The binder covers a patch of a bacterial MaoC family dehydratase where strands meet loops, and where hydrophobic side chains lie among polar and charged ones. It is a nanobody of 112 residues, numbered sequentially rather than by an antibody scheme.

Target sequence: MGTYEDGLKMIGAKSEVRFSESEINWPMIKYYCALVEDANPSYWDGDFARERWGSIIAPPGMLQVWMSRIQWKPGGITPAASLADSIPLPGDTLINVSTEAEFLRPMRIGDQLNVVDEIAAISPEKTTRLGTGHFVTTVATYRNQRGEVVARNTNQLFRFTKNQPSSDGAAGKEA

Starting binder sequence: EVQLVESGGGLVQAGGSLRLSCVASGIDVSKEFLAWYRQPPGNERDWVATIFRELTFYADSVKGRFTVSRDNAKNTLYLQMNSLEPEDTATYYCWDARYDIWGQGTLVTVSS

Backbone model:
Amino acid sequence: MGTYEDGLKMIGAKSEVRFSESEINWPMIKYYCALVEDANPSYWDGDFARERWGSIIAPPGMLQVWMSRIQWKPGGITPAASLADSIPLPGDTLINVSTEAEFLRPMRIGDQLNVVDEIAAISPEKTTRLGTGHFVTTVATYRNQRGEVVARNTNQLFRFTKNQPSSDGAAGKEA
Amino acid sequence: EVQLVESGGGLVQAGGSLRLSCVASGIDVSKEFLAWYRQPPGNERDWVATIFRELTFYADSVKGRFTVSRDNAKNTLYLQMNSLEPEDTATYYCWDARYDIWGQGTLVTVSS
């Protein structure tokens, strides 16, 4: 796939801008809030929300609801690949290890969100119980149609080669 | 290197029209989230309009008067400003979301 040195050249690389499939809308907010039983008037009461925020807002937890891709469309399924998948590093497996979310501004009815992902850091080689590889840090910046940052997700991923089964039975086992 | 260069500003009478240009290099404007902002004298920078592919969005204060567009062959973003009012006086900037890069701005002055 590539070397560690090849991967380092990707630090600072940014994805193309991806827009959400739909605008933020009240029907989806209501269904989500009913599912999780969130009674906050910012999500339910138009007069309260208008006075407080200028409009009904969406709960922060719905960020990925808006940013989810519609996978099937007429013509079939479109494969999705992340920026982190494209990094030329050793290893054939990529997993998400942790996510830290920062919410900066309300998401409002009528907003159309977008995201840009960036490769922020790549660790030297590390050995873990899963295998040997590199930690990759990405930062996804989410904006509304005005260009205002509404959220950031900092993700740590691990790109590695899975431990191989061996004749002594040690490979592929948890340590 | 990504660069954005605005032009087309100047002095115009209220009710007049002006078209601003933002020439991009290092990016393909057809694929970018691009926006116009403006900074009135002594005030903060305000959002004006956004274009991404076929989508356009406008601040309430400019809807119906301003139109954002682009010419992909010239790699250029435009802001057509009609029915200009004195409160439209500002330095106008273009901005690219992917790189978080601003142009240097072009001054528009609308006289009564």

All structures and outcomes here are computed, with each effect inferred by comparing predicted interfaces, and none is measured. Each candidate carries substitutions in the binder and is compared with the baseline, the best design up to that point.

## Candidate 1: L55->S

L55, in CDR2, lightly brushes target F19 and Q112. For the L55->S variant, the predicted strength of binding shrinks. The model cannot place this binder with confidence. Serine is small and polar, so it may remove useful hydrophobic cover beside the target's aromatic ring.

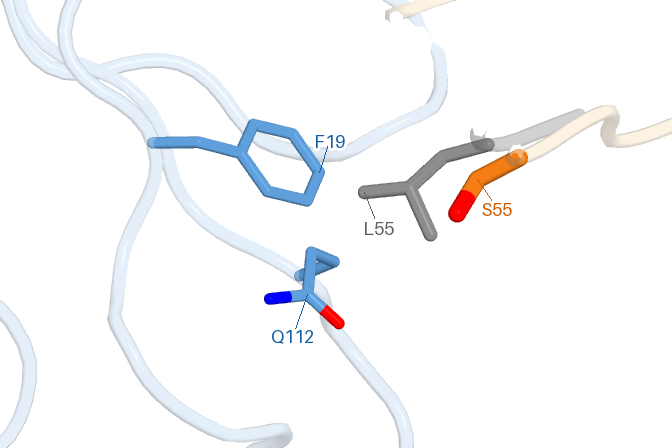
L55->S beside target F19 and Q112, with the old side chain gray, the new one orange and target residues blue. The close-ups each come from a single predicted structure, whose polar contacts are dashed; the discussion ignores those that don't recur across predictions.

## Candidate 2: Y99->R

Y99, in CDR3, rests against target K14. Applied to this binder, Y99->R is predicted to be detrimental to binding. No reliable pose emerges. An aromatic ring suits the hydrocarbon stem of a lysine, whereas arginine brings a like charge that probably repels it.

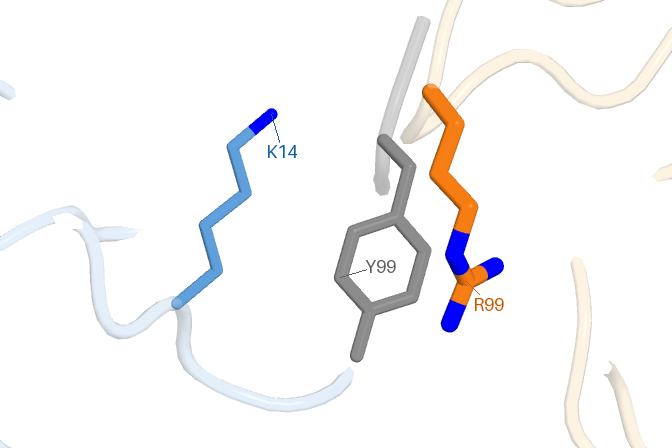
Y99->R beside target K14.

## Candidate 3: A97->K

A97, in CDR3, hydrogen bonds through its backbone to target R143. A97->K may render the binder less potent than the baseline. Its placement becomes uncertain. A long, positive side chain plausibly lacks room here and sits poorly near the target's arginine.

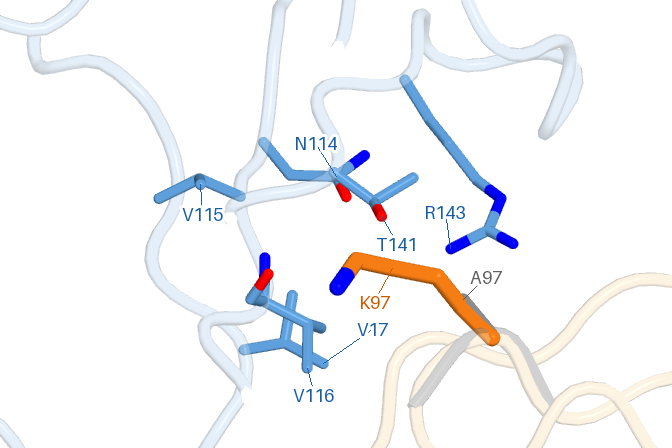
A97->K laid onto the earlier pose, near target V17, N114, V116 and R143.

## Candidate 4: A97->W

The same alanine, with its backbone bond to target R143, becomes tryptophan. With A97->W, the binder is expected to bind less readily. Again the pose is unresolved. Tryptophan is uncharged, so bulk is the likelier problem shared with lysine.

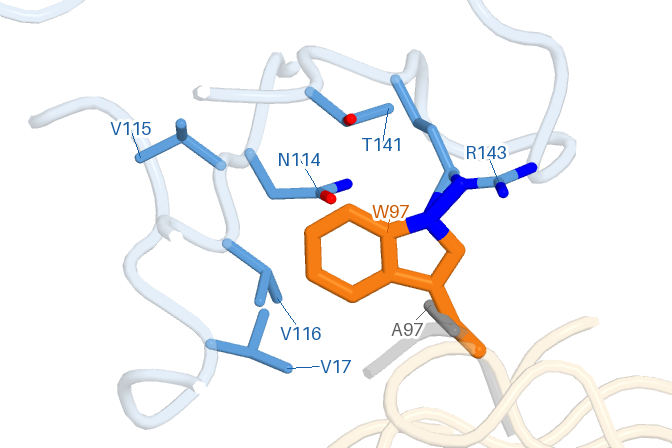
A97->W near target V17, N114, V116 and R143.

## Candidate 5: F57->L

F57, in CDR2, lies against target Q112 and Q145. The computed outcome of F57->L is a less stable complex, with no dependable pose. Leucine stays hydrophobic but lacks the flat ring, which may be what fits against these glutamines.

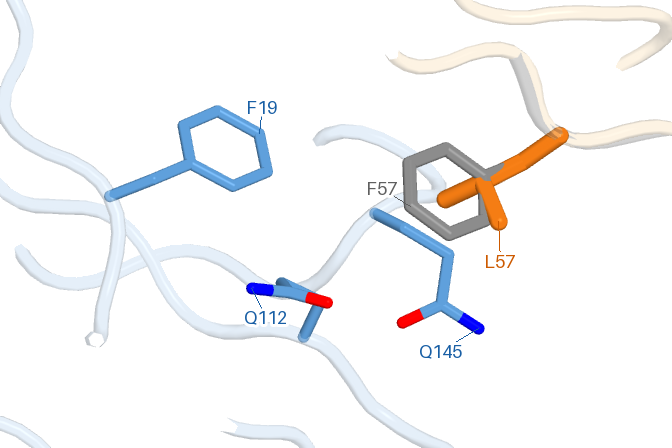
F57->L laid onto the earlier pose, near target F19, Q112 and Q145.

## Candidate 6: T50->L and R98->W

T50, in CDR2, hydrogen bonds to the backbone of target Q145. R98, in CDR3, lies across target K14, S15, E16 and V116, with hydrogen bonds to K14 and the S15 backbone. The variant carrying T50->L and R98->W is predicted to bind worse. It finds no settled position. Leucine lacks the hydroxyl and tryptophan lacks arginine's flexibility and charge, but their effects cannot be separated.

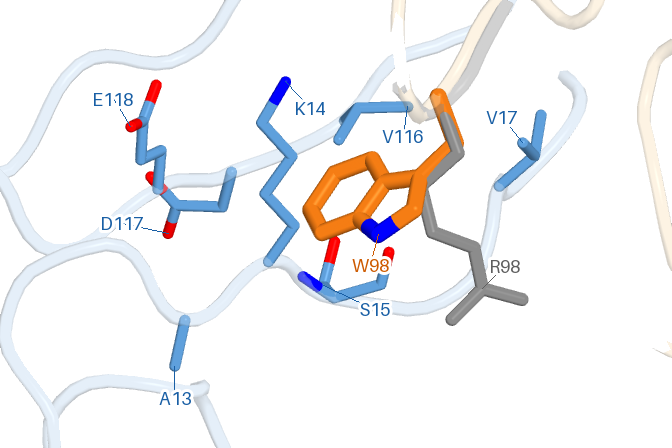
R98->W laid onto the earlier pose, near target K14, S15, V17 and V116.

## Candidate 7: W95->S

W95, in CDR3, presses against target R143 and G147. For the W95->S variant, the modelled strength of binding falls, and the pose is uncertain. A broad ring can lie against an arginine and closely approach a glycine, and serine probably leaves that space empty.

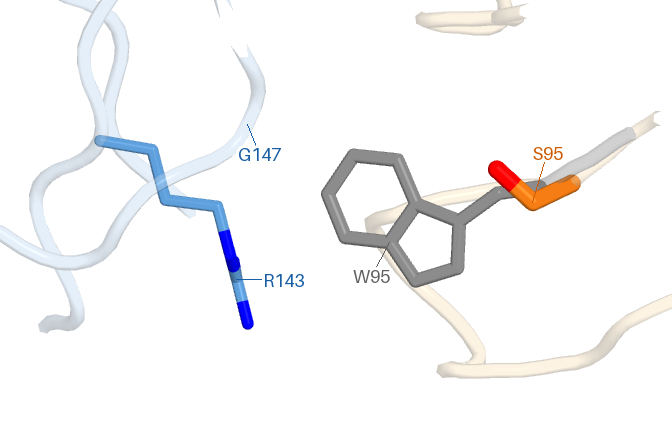
W95->S beside target R143 and G147.

## Candidate 8: A97->S

A97, whose backbone bonds to target R143, gains a hydroxyl. Applied to this binder, A97->S is predicted to be highly beneficial for binding, and it enters the baseline. S97 only grazes target V17 and R143, and the backbone bond is no longer seen. Serine is presumably small enough to fit, but these contacts do not explain so large a gain.

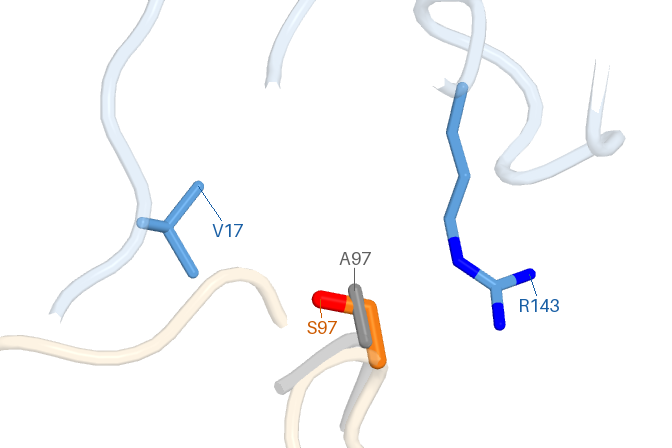
A97->S beside target V17 and R143.

## Candidate 9: W95->Q

W95 still covers target R143 and G147 in the new baseline. W95->Q may render the binder far less potent. The model offers no trustworthy pose. Glutamine is longer than serine but also polar and ringless, which supports the inference that the broad aromatic face matters.

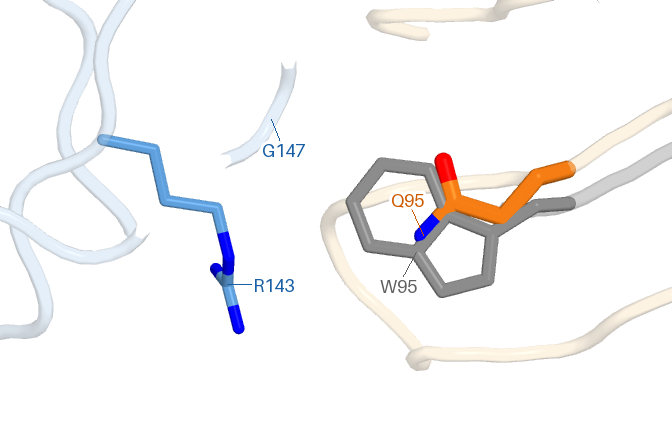
W95->Q beside target R143 and G147.

## Candidate 10: T50->D

T50, hydrogen bonded to the backbone of target Q145, now changes alone. With T50->D, the binder is expected to bind much less readily, and its position is undetermined. Threonine can donate a hydrogen bond to a backbone carbonyl. Aspartate normally cannot, and burying its charge is probably costly.

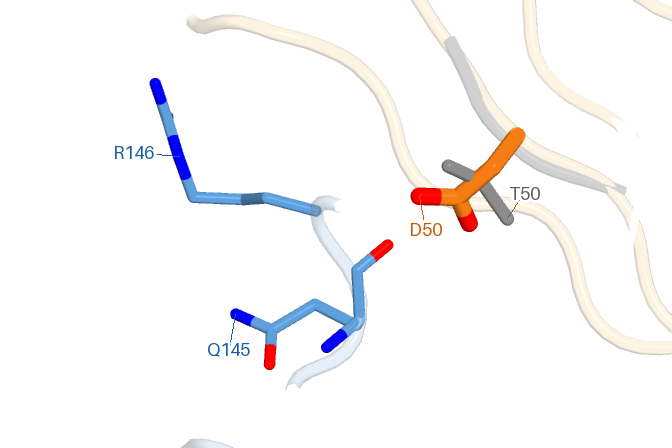
T50->D laid onto the earlier pose, near target Q145 and R146.

## Candidate 11: R53->T

R53, in CDR2, makes only glancing contact with target E16. In the prediction, R53->T leaves the stability of the complex about unchanged, and the baseline keeps arginine. T53 has no lasting contact with the target, suggesting that the arginine's touch contributes little.

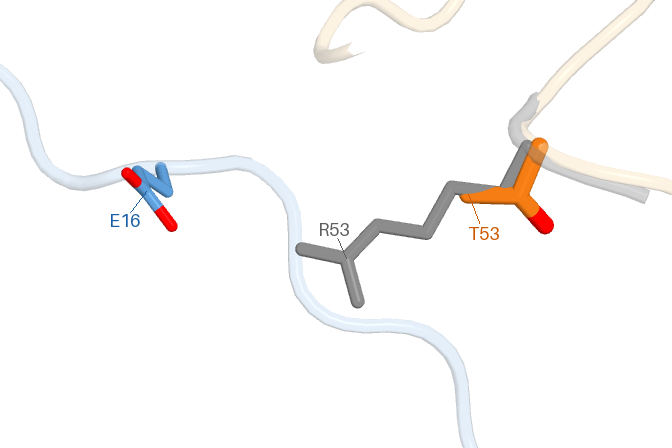
R53->T near target E16.

## Candidate 12: R98->Q

R98 spans target K14, S15, E16 and V116 and hydrogen bonds to the first two. The R98->Q variant is predicted to bind worse. Q98 keeps the hydrogen bonds but loses the packing, and a new salt bridge between binder D100 and target R143 does not compensate. Arginine's reach, and perhaps its charge near target E16, seem to matter.

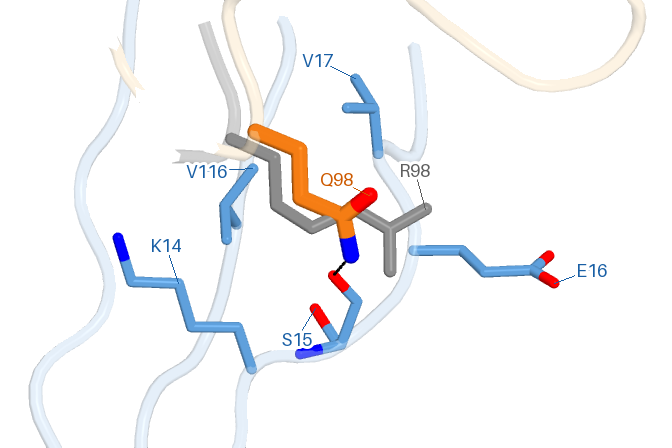
R98->Q near target K14, S15, E16, V17 and V116.

## Candidate 13: L55->M

In the current baseline, L55 sits against target F19. For the L55->M variant, the predicted strength of binding persists, so leucine stays. M55 contacts target F19 and also Q112. Set beside the serine result, this suggests that a sizeable hydrophobic side chain suffices, whatever its exact shape.

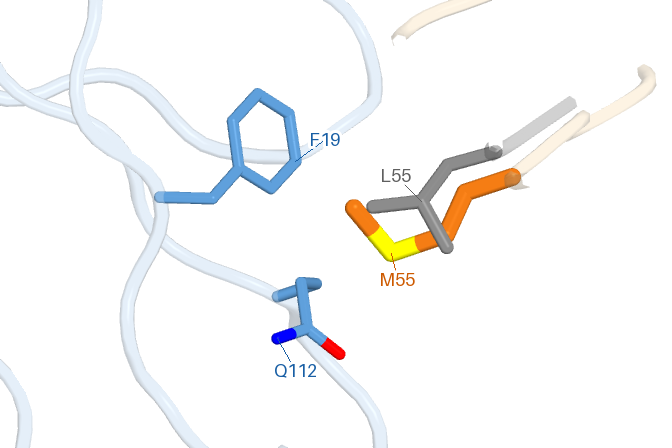
L55->M beside target F19 and Q112.

## Candidate 14: Y99->R

Y99 still rests on target K14, now in a binder carrying S97. Applied here, Y99->R is predicted to be strongly detrimental to binding. No clear pose is found. Exchanging a ring for a positive charge beside lysine remains the likely cause.

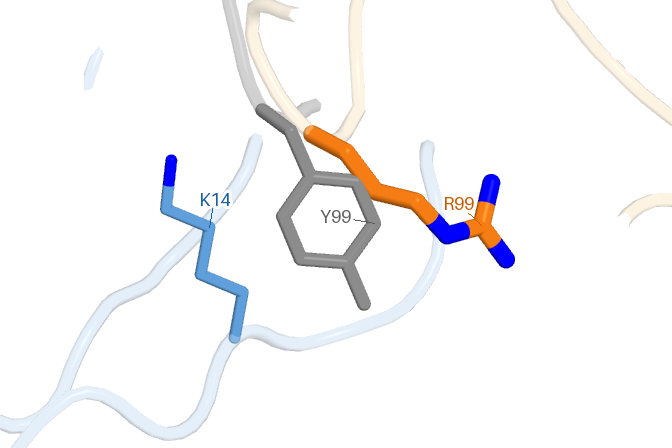
Y99->R beside target K14.

## Candidate 15: S97->Y

S97 lightly touches target V17 and R143. S97->Y may render the binder far less potent, and the model cannot settle on its placement. Tyrosine keeps a hydroxyl but adds a large ring. Together with lysine and tryptophan, it points to a tight limit on size.

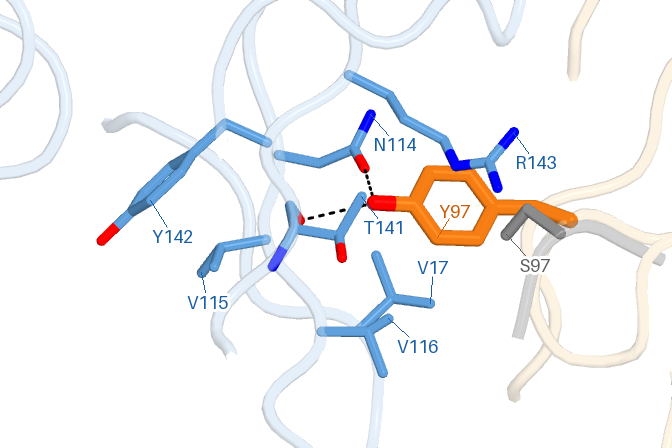
S97->Y near target V17, N114, V116 and R143.

## Candidate 16: R53->K

R53, at the fringe of target E16, becomes a different positive residue. With R53->K, the binder is expected to bind more readily, and the substitution joins S97 in the baseline. K53 makes no persistent target contact, and neither does threonine here, so the contacts leave the gain unexplained.

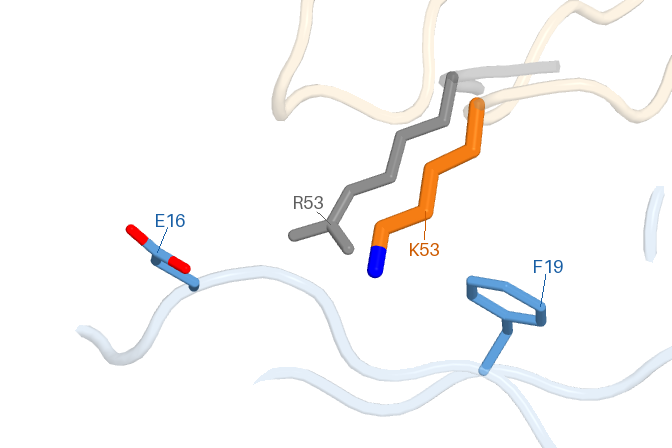
R53->K near target E16 and F19.

## Candidate 17: F33->M and F52->W

F33, in CDR1, contacts target V17, N114, Q145 and G147, while F52, in CDR2, lies against target V17 and F19. The computed outcome of F33->M with F52->W is a far more stable complex, and both enter the baseline.

M33 gives up target G147 and reaches F19, and W52 keeps the same partners as phenylalanine. Binder W47 gains contact with target Q145, while binder L55 loses target F19. A flexible methionine and a larger ring may fit the hydrophobic patch better together, but neither can be credited alone.

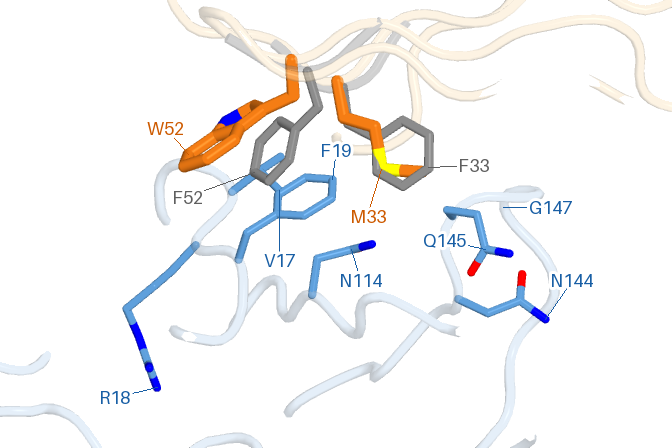
F33->M and F52->W near target V17, F19, N114, Q145 and G147.

## Candidate 18: Y99->R

Y99 continues to lie against target K14 in the repacked baseline. The Y99->R variant is predicted to bind far worse. R99 only skims K14. Binder R98 gains a hydrogen bond to the backbone of target S15, but binder K31 loses its salt bridge to target E16. Lost packing and like charges again offer a plausible explanation.

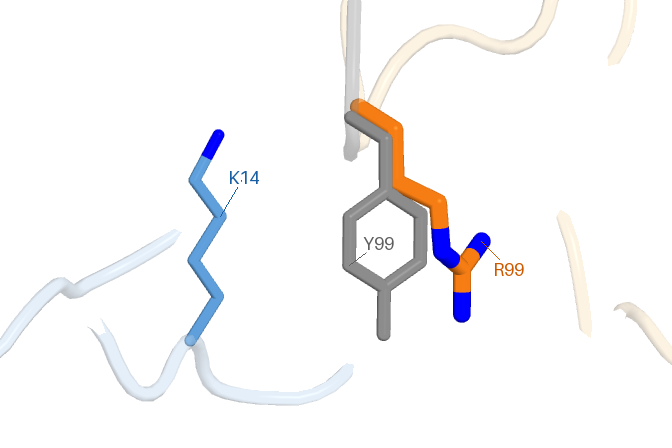
Y99->R beside target K14.

## The resulting design

The best design is candidate 17, which carries F33->M, F52->W, R53->K and A97->S. It is predicted to bind far better than the starting binder, and its interface is modelled with confidence.

Final binder sequence: EVQLVESGGGLVQAGGSLRLSCVASGIDVSKEMLAWYRQPPGNERDWVATIWKELTFYADSVKGRFTVSRDNAKNTLYLQMNSLEPEDTATYYCWDSRYDIWGQGTLVTVSS

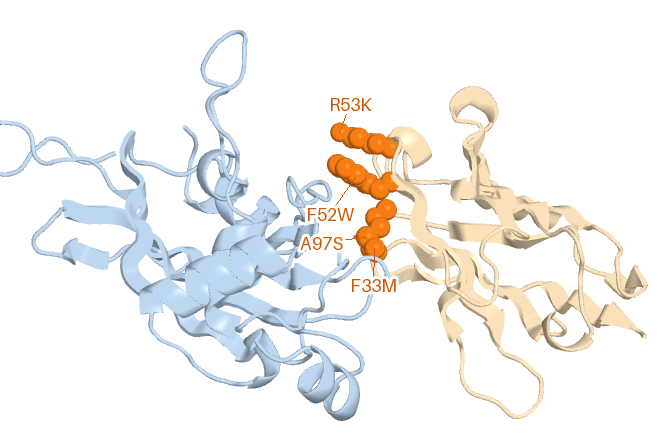
The whole final complex, with the target pale blue, the binder pale orange and the side chains that differ from the start as orange spheres.

## What this target wants

The predictions favor hydrophobic cover over target V17 and F19, supplied by binder M33 and W52 as a pair. They favor aromatic rings at binder W95 against target R143 and G147, at F57 against Q112 and Q145, and at Y99 against K14. Binder position 98 suits a long arginine reaching across target K14, E16 and V116, and position 50 suits a threonine that hydrogen bonds to the Q145 backbone.

Binder position 97 should be small, preferably serine. Position 55 accepts leucine or methionine, and position 53 favors lysine for reasons the contacts do not reveal. Binder K31 pairs with target E16, and framework residues Y37 and W47 meet target R146, although these three positions remain untested.

The predictions disfavor bulk at binder position 97, a positive charge at 99, aspartate at 50, glutamine at 98, serine at 55 and loss of the rings at 57 and 95.